# Designing a minibinder for an Immunity protein 35 domain

The target is an Immunity protein 35 domain-containing protein from Stappiaceae, possibly a single domain of it.

Target sequence: MVLISTDEARSIAQQQIDRWNLEHRLQAERLDINWIEISLYQAPIAEGSYGWVFAYQSVDYLKSGHFSDMLAGNAPLLVERTSGKLITLGTAYSVETYIENLEKRGDPYSFDDSAS

Starting binder: EEVGFPMLSDRSLSMRVKSGDQTVLVHAVNEDGIRLTVLYEEDVDEELIEEAKEIAEEILRRLAEEQ

A model of the two together, with the target as the first chain:
């Protein structure tokens, strides 16, 4: 069992953001479209015994706060406290729903089948 | 107009399309069909909204063909 700090968790999330920025820039060049850089919010948007949830947005929006600089559909990043495992959440459900799944069934994507 | 592309997978993208001072945000997901979520301010031209949807679908189609 590995217990990590908030700073370690943010660093893990930052590594994912860095990988995405590189991959997205290369893809944008190949598609001949503009690349939009992203960055983490300074603080996690949720925290508990399970770990942390980090949000991110375009760098432009983080500086300006203007709607015209926003991105839509930014699936948050969950970092597990005991393992440091990084999990990209979805956008189909609330963050709270994904956390509930994780706490009750061990996986943010594990839903109760009987609820249909 | 200006097209920006921040997130990419073989199944989804998040992008924005700008024309003058108008902006349309698109989140597109291709999981057994394309689903679009489109956000825009009140005064955006319907033609720009439709163009943004078409651009998002074309990008996802091109990405699927690469697989």
């Amino acid at each position: 069992m590995v217990l990590i700090s908030t700073d370690e968790a943010r660093s893990i999330a930052q590594q994912q953001i860095d990988r995405w920025n590189l991959e997205h820039r290369l893809q944008a060049e190949r598609l001949d479209i503009n690349w939009i850089e992203i960055s983490l919010y300074q603080a996690p948007i949720a925290e508990g015994s399970y770990g942390w949830v980090f949000a991110y947005q375009s760098v432009d929006y983080l500086k300006s706060g203007h709607f015209s600089d926003m991105l839509a559909g930014n699936a948050p990043l969950l970092v597990e406290r005991t393992s440091g495992k990084l999990i990209t959440l979805g956008t189909a459900y609330s963050v709270e729903t994904y956390i509930e799944n994780l706490e009750k069934r061990g996986d943010p994507y594990s839903f109760d089948d009987s609820a249909s | 107009e200006e097209v920006g592309f921040p997130m990419l997978s073989d199944r989804s993208l998040s992008m924005r399309v700008k024309s003058g001072d108008q902006t349309v945000l698109v989140h597109a997901v291709n999981e057994d069909g394309i689903r679009l979520t489109v956000l825009y301010e009140e005064d955006v031209d319907e033609e720009l909204i439709e163009e943004a949807k078409e651009i998002a679908e074309e990008i996802l189609r091109r990405l699927a063909e690469e697989q």

All structures and binding outcomes here are computed predictions, untested by experiment.

1. In the binder, Leu8 on strand 1 grazes target His24, and Ser14 on strand 2 hydrogen-bonds to the backbone of target Ala72. What do L8N and S14W do? Prediction: The pair is expected to impair binding, and the starting design remains the incumbent. No reliable binding pose emerges. Tryptophan may be too large for the serine's place, though either mutation could be responsible.

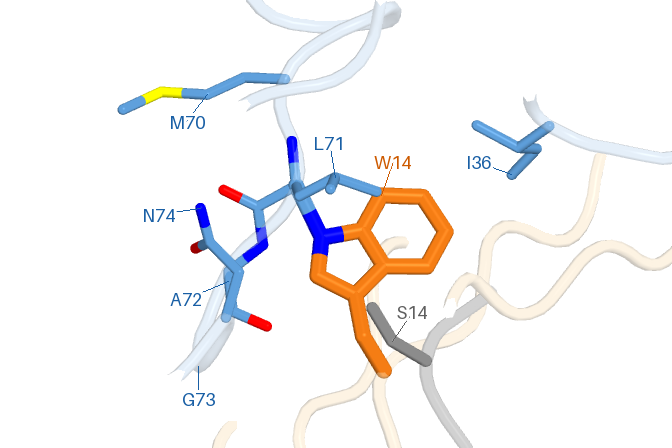
S14W, with the old side chain gray, the new one orange, and target residues including Leu71 and Ala72 blue. Each close-up shows one of several predicted models, with close polar atoms joined by dashes; some don't hold up in repeat predictions, and the text doesn't count them.

2. Binder Thr23, on strand 3, rests against target Ser68, while Glu41, in a binder loop, lies against target Phe67. How does a mutant with T23S and E41Y fare? Prediction: Modelled affinity is lower, and the binder's placement is uncertain. Tyrosine could in principle stack with phenylalanine, but there are no dependable contacts to explain the result.

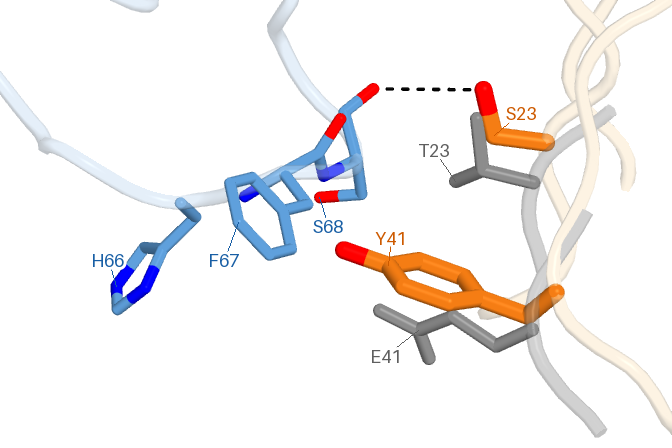
E41Y and T23S beside target His66, Phe67 and Ser68.

3. What follows from H27R and R62K, given that His27 on binder strand 3 meets target Ala72, Gly73 and Thr91, and Arg62 on the binder helix touches target Leu31? Prediction: The mutations are computed to be damaging, leaving no trustworthy pose. A compact ring may fit the target's alanine-glycine loop better than a long, charged chain.

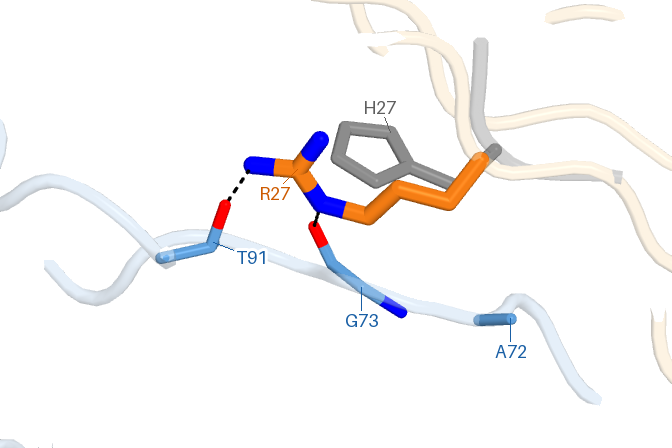
H27R with target Ala72, Gly73 and Thr91.

4. L8R puts a charge where the binder brushes target His24, and E41A shortens the side chain lying on target Phe67. How does binding respond? Prediction: The modelled loss is large, with no convincing complex. Both mutations reduce nonpolar surface that the interface may need, but their effects cannot be separated.

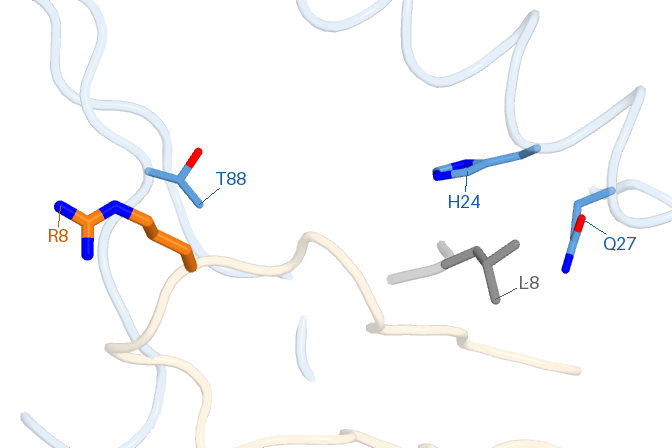
L8R laid onto the incumbent's pose, near target His24, Gln27 and Thr88.

5. Gly4 on binder strand 1 just reaches target Asn34 and Ile36, and Leu39 on strand 4 leans on target Phe67. What comes of G4L with L39A? Prediction: Computed affinity falls, and the mutant cannot be placed reliably. Alanine probably covers less of the phenyl ring, and leucine may be too bulky at position 4.

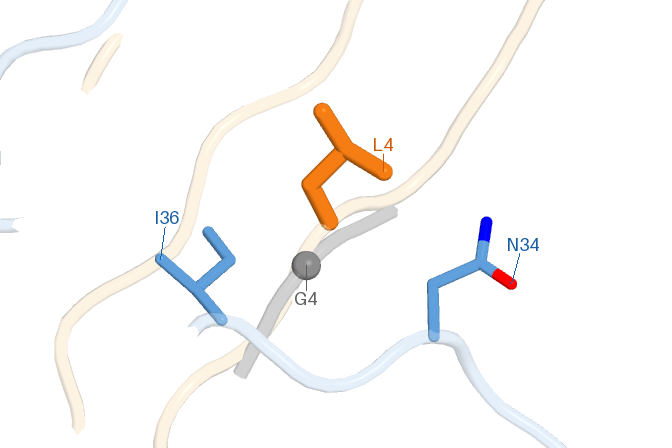
G4L next to target Asn34 and Ile36.

6. Lys18 on binder strand 2 touches target Ser68, hydrogen-bonds to its backbone and forms a salt bridge with Asp69. Glu66 on the binder helix pairs with target Arg30. What is the effect of K18H and E66M? Prediction: The pair is modelled as tolerated, and the incumbent stays. His18 keeps only the packing against Ser68, Met66 lies along target Arg30 and Leu31, and binder Phe5 loses target Gln27. Either the salt bridges contribute little or the methionine's packing offsets their loss.

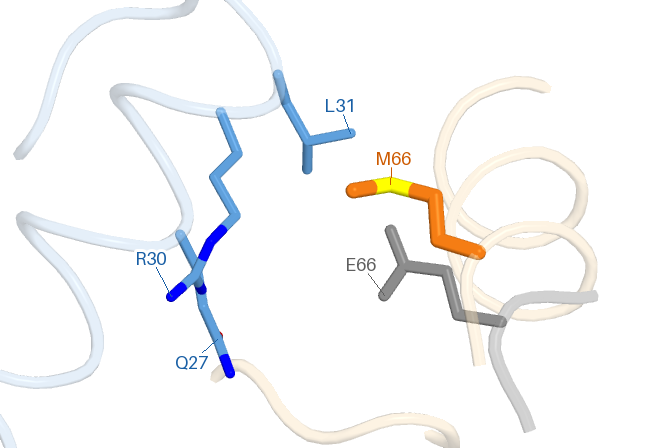
E66M among target Gln27, Arg30 and Leu31.

7. Arg16 on binder strand 2 contacts target Ile36 and Asp69, bonds to the latter's backbone and pairs with Asp60. Leu25 on strand 3 sits against target Phe67 and Met70. Where do R16K and L25Q lead? Prediction: The modelled interface deteriorates, and no pose is well supported. Polar glutamine probably suits the hydrophobic patch poorly, and lysine cannot reproduce all of arginine's hydrogen bonding.

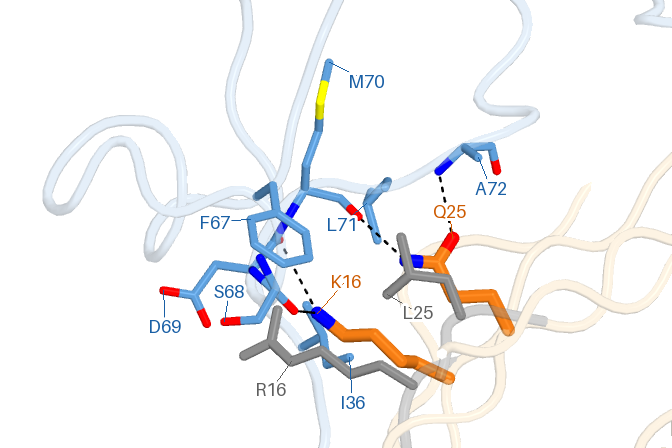
R16K and L25Q with target Ile36, Phe67, Asp69 and Met70.

8. Phe5 on binder strand 1 nestles among target Gln27, Leu31 and Ile33, and binder Thr23 adjoins target Ser68. What happens with F5L and T23E? Prediction: Expected affinity is far lower, with the binding mode unresolved. Glutamate may be unwelcome near target Asp69, or leucine may fit the ring's former site poorly.

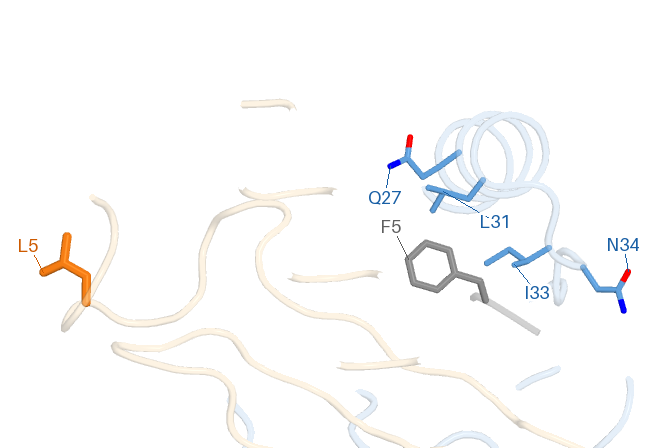
F5L superimposed on the incumbent's pose, with target Gln27, Leu31 and Ile33.

9. On binder strand 1, Glu2 skims target Asn34, and Met7 lightly touches target Trp20, His24 and Tyr56. What do E2F and M7A bring? Prediction: They are expected to impair binding, and no credible pose remains. Such faint original contacts do not explain the loss.

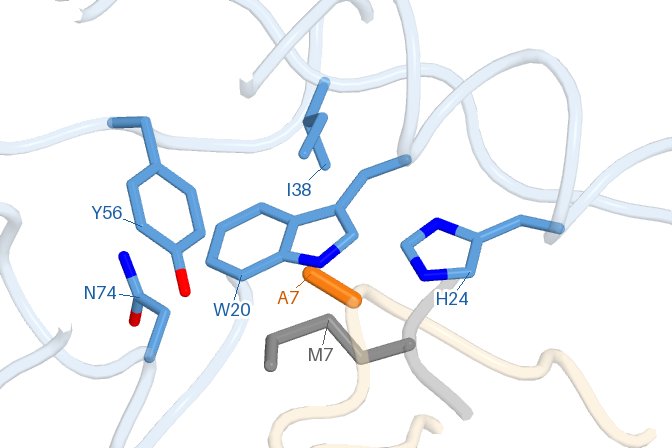
M7A near target Trp20, His24 and Tyr56.

10. S14Y replaces the binder serine bonded to target Ala72, and R62M the arginine resting on target Leu31. How does this mutant compare? Prediction: It is modelled as severely damaging and has no settled pose. Methionine is a plausible neighbor for leucine, so suspicion falls on the aromatic bulk at position 14, though that is not isolated.

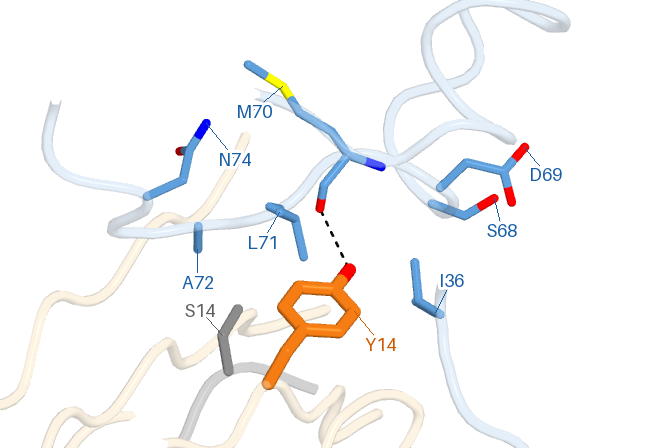
S14Y beside target Met70, Leu71 and Ala72.

11. Pro6 on binder strand 1 presses on target Leu71, and binder Glu66 has its salt bridge to target Arg30. What results from P6A and E66S? Prediction: The computed gain is large, and this mutant becomes the incumbent. Ala6 only grazes target His24, Ile36, Ile38 and Leu71, as Ser66 does Arg30. Binder Phe5, however, gains contact with target Ala28 and a backbone-to-backbone hydrogen bond with Ile36. Proline restricts the backbone and lacks an amide hydrogen, so removing it plausibly lets strand 1 pair with the target, although E66S may contribute.

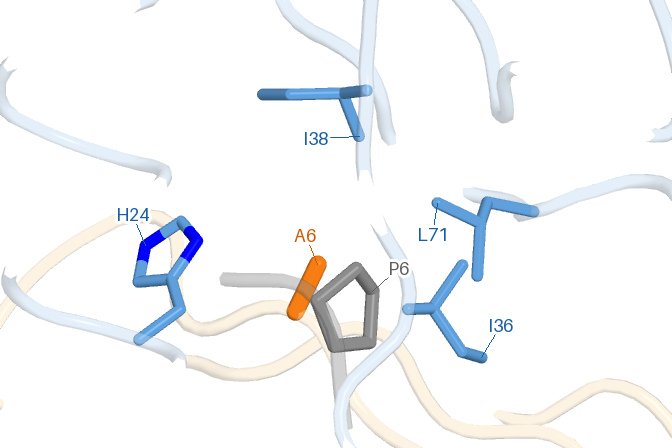
P6A with target His24, Ile36, Ile38 and Leu71.

12. Binder Gly4 still skims target Asn34 and Ile36, while Phe5 bonds to their backbones and contacts target Gln27, Ala28, Leu31 and Ile33. What do G4A and F5I change? Prediction: The modelled interface improves, and both mutations are carried forward. Ala4 fits against target Asn34, Trp35 and Ile36. Ile5 keeps the backbone bonds and the contacts with Ala28 and Ile33. Binder Arg16 loses its links to target Asp60 and Asp69. Replacing flexible glycine and adding a strand-favoring isoleucine may steady the pairing enough to outweigh that loss.

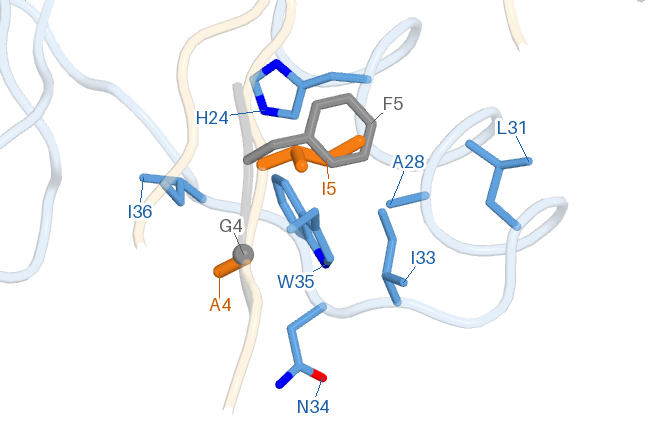
G4A and F5I with target Ala28, Ile33, Asn34, Trp35 and Ile36.

13. Binder Ser14 now touches target Leu71 as well as bonding to Ala72, and binder Lys18 meets target Ser68 and pairs with Asp69. How do S14P and K18R fare? Prediction: Computed affinity drops steeply. Pro14 loses the hydrogen bond and only brushes target Leu71, Ala72 and Gly73, while binder Met7 loses its packing with target His24. Arg18 keeps the salt bridge and bonds to the Ser68 backbone. Proline, which cannot donate a hydrogen bond and tends to disrupt strands, is the likelier cause.

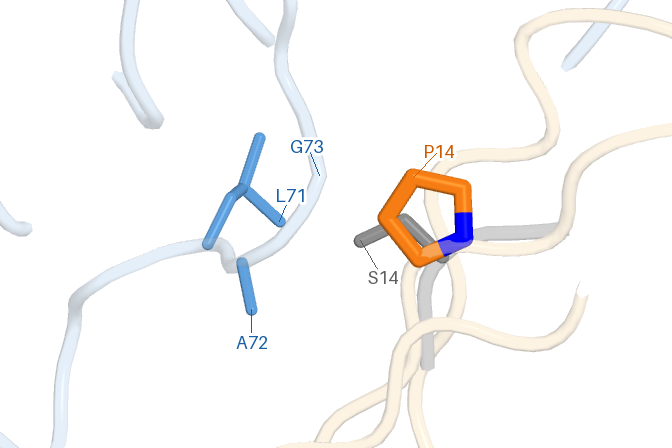
S14P facing target Leu71, Ala72 and Gly73.

14. What if K18R, beside target Ser68 and Asp69, comes instead with V29I, at a binder strand 3 position lacking any consistent target contact? Prediction: Modelled affinity is essentially unchanged, so the incumbent is kept. Arg18 makes the same bonds as in the previous mutant, and Ile29 finds no steady partner. This strengthens the inference that proline caused the previous loss.

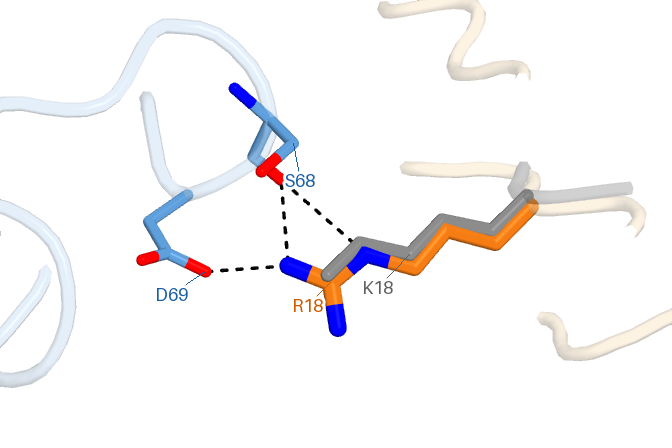
K18R alongside target Ser68 and Asp69.

15. Ser9 on binder strand 1 just reaches target Trp20, and Leu63 on the binder helix lies against target Gln27 and Leu31. What follows from S9G and L63I? Prediction: The pair is expected to improve binding greatly, making this the new incumbent. Both positions keep their partners, and binder Met7 loses contact with target Gln27, so the contacts do not explain the gain. Glycine may relax the strand, or isoleucine may fit the target helix better.

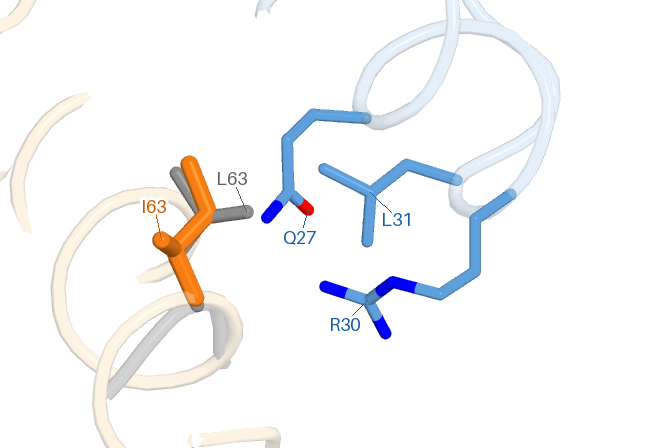
L63I with target Gln27, Arg30 and Leu31.

16. Binder Ser14 engages target Leu71 and Ala72, and binder Thr23 now rests on target Phe67 and Ser68. What is the effect of S14T and T23Q? Prediction: The modelled interface deteriorates sharply, and the incumbent stands. Thr14 preserves serine's contacts, and Gln23 bonds to the Ser68 backbone but leaves Phe67. Binder Leu8, Lys18 and Leu25 lose their packing with target Leu71, Ser68 and Phe67 respectively, while Met7 gains target Gln27 and Leu8 gains Asn74. The larger side chains may nudge the sheet away from its hydrophobic partners.

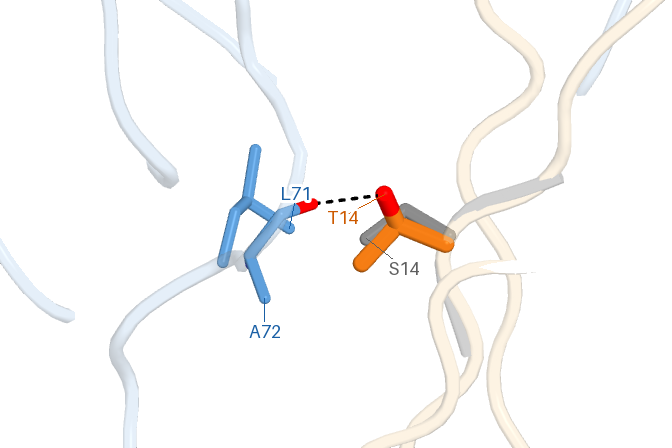
S14T beside target Leu71 and Ala72.

The best design overall is mutant 15, which carries G4A, F5I, P6A, S9G, L63I and E66S. Its interface is confidently modelled, and its predicted affinity is far higher than that of the starting binder.

Final binder: EEVAIAMLGDRSLSMRVKSGDQTVLVHAVNEDGIRLTVLYEEDVDEELIEEAKEIAEEILRRIAESQ

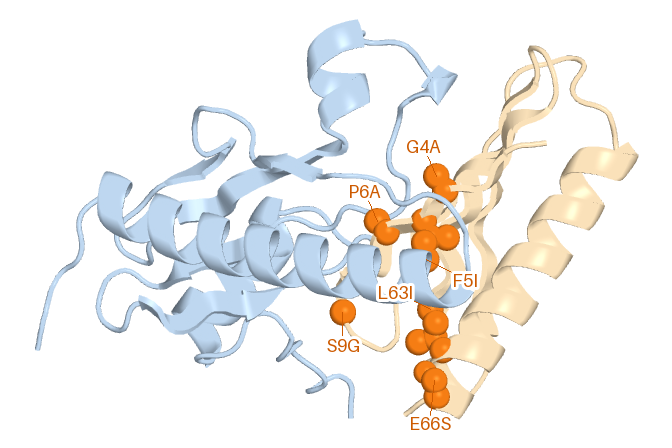
The final complex, with the target pale blue, the binder pale orange and side chains that differ from the start as orange spheres.

The predictions favor a binder whose first strand pairs with the target backbone, here through Val3 and Ile5 bonding to target Asn34 and Ile5 to Ile36. Alanine at binder positions 4 and 6, with a branched hydrophobic residue between them, suits this arrangement. Further along, binder Met7 engages target His24, and Leu8 sits against target Trp20, Tyr56 and Leu71. Binder Gly9 and Ile63 are favored as a pair, with Ile63 and Arg62 covering target Leu31.

Elsewhere on the binder, the predictions favor a small hydrogen-bond donor, serine, at 14 and histidine at 27 against target Ala72, with Thr23, Leu25, Leu39 and Glu41 around target Phe67. Lysine or arginine serves at 18, while the salt bridges from positions 16 and 66 appear dispensable. Because mutations came in pairs, the things to avoid are inferences: proline at 6 or 14, added bulk at 14 or 23, polar residues at 8 or 25, and trimming the side chains that cover target Phe67.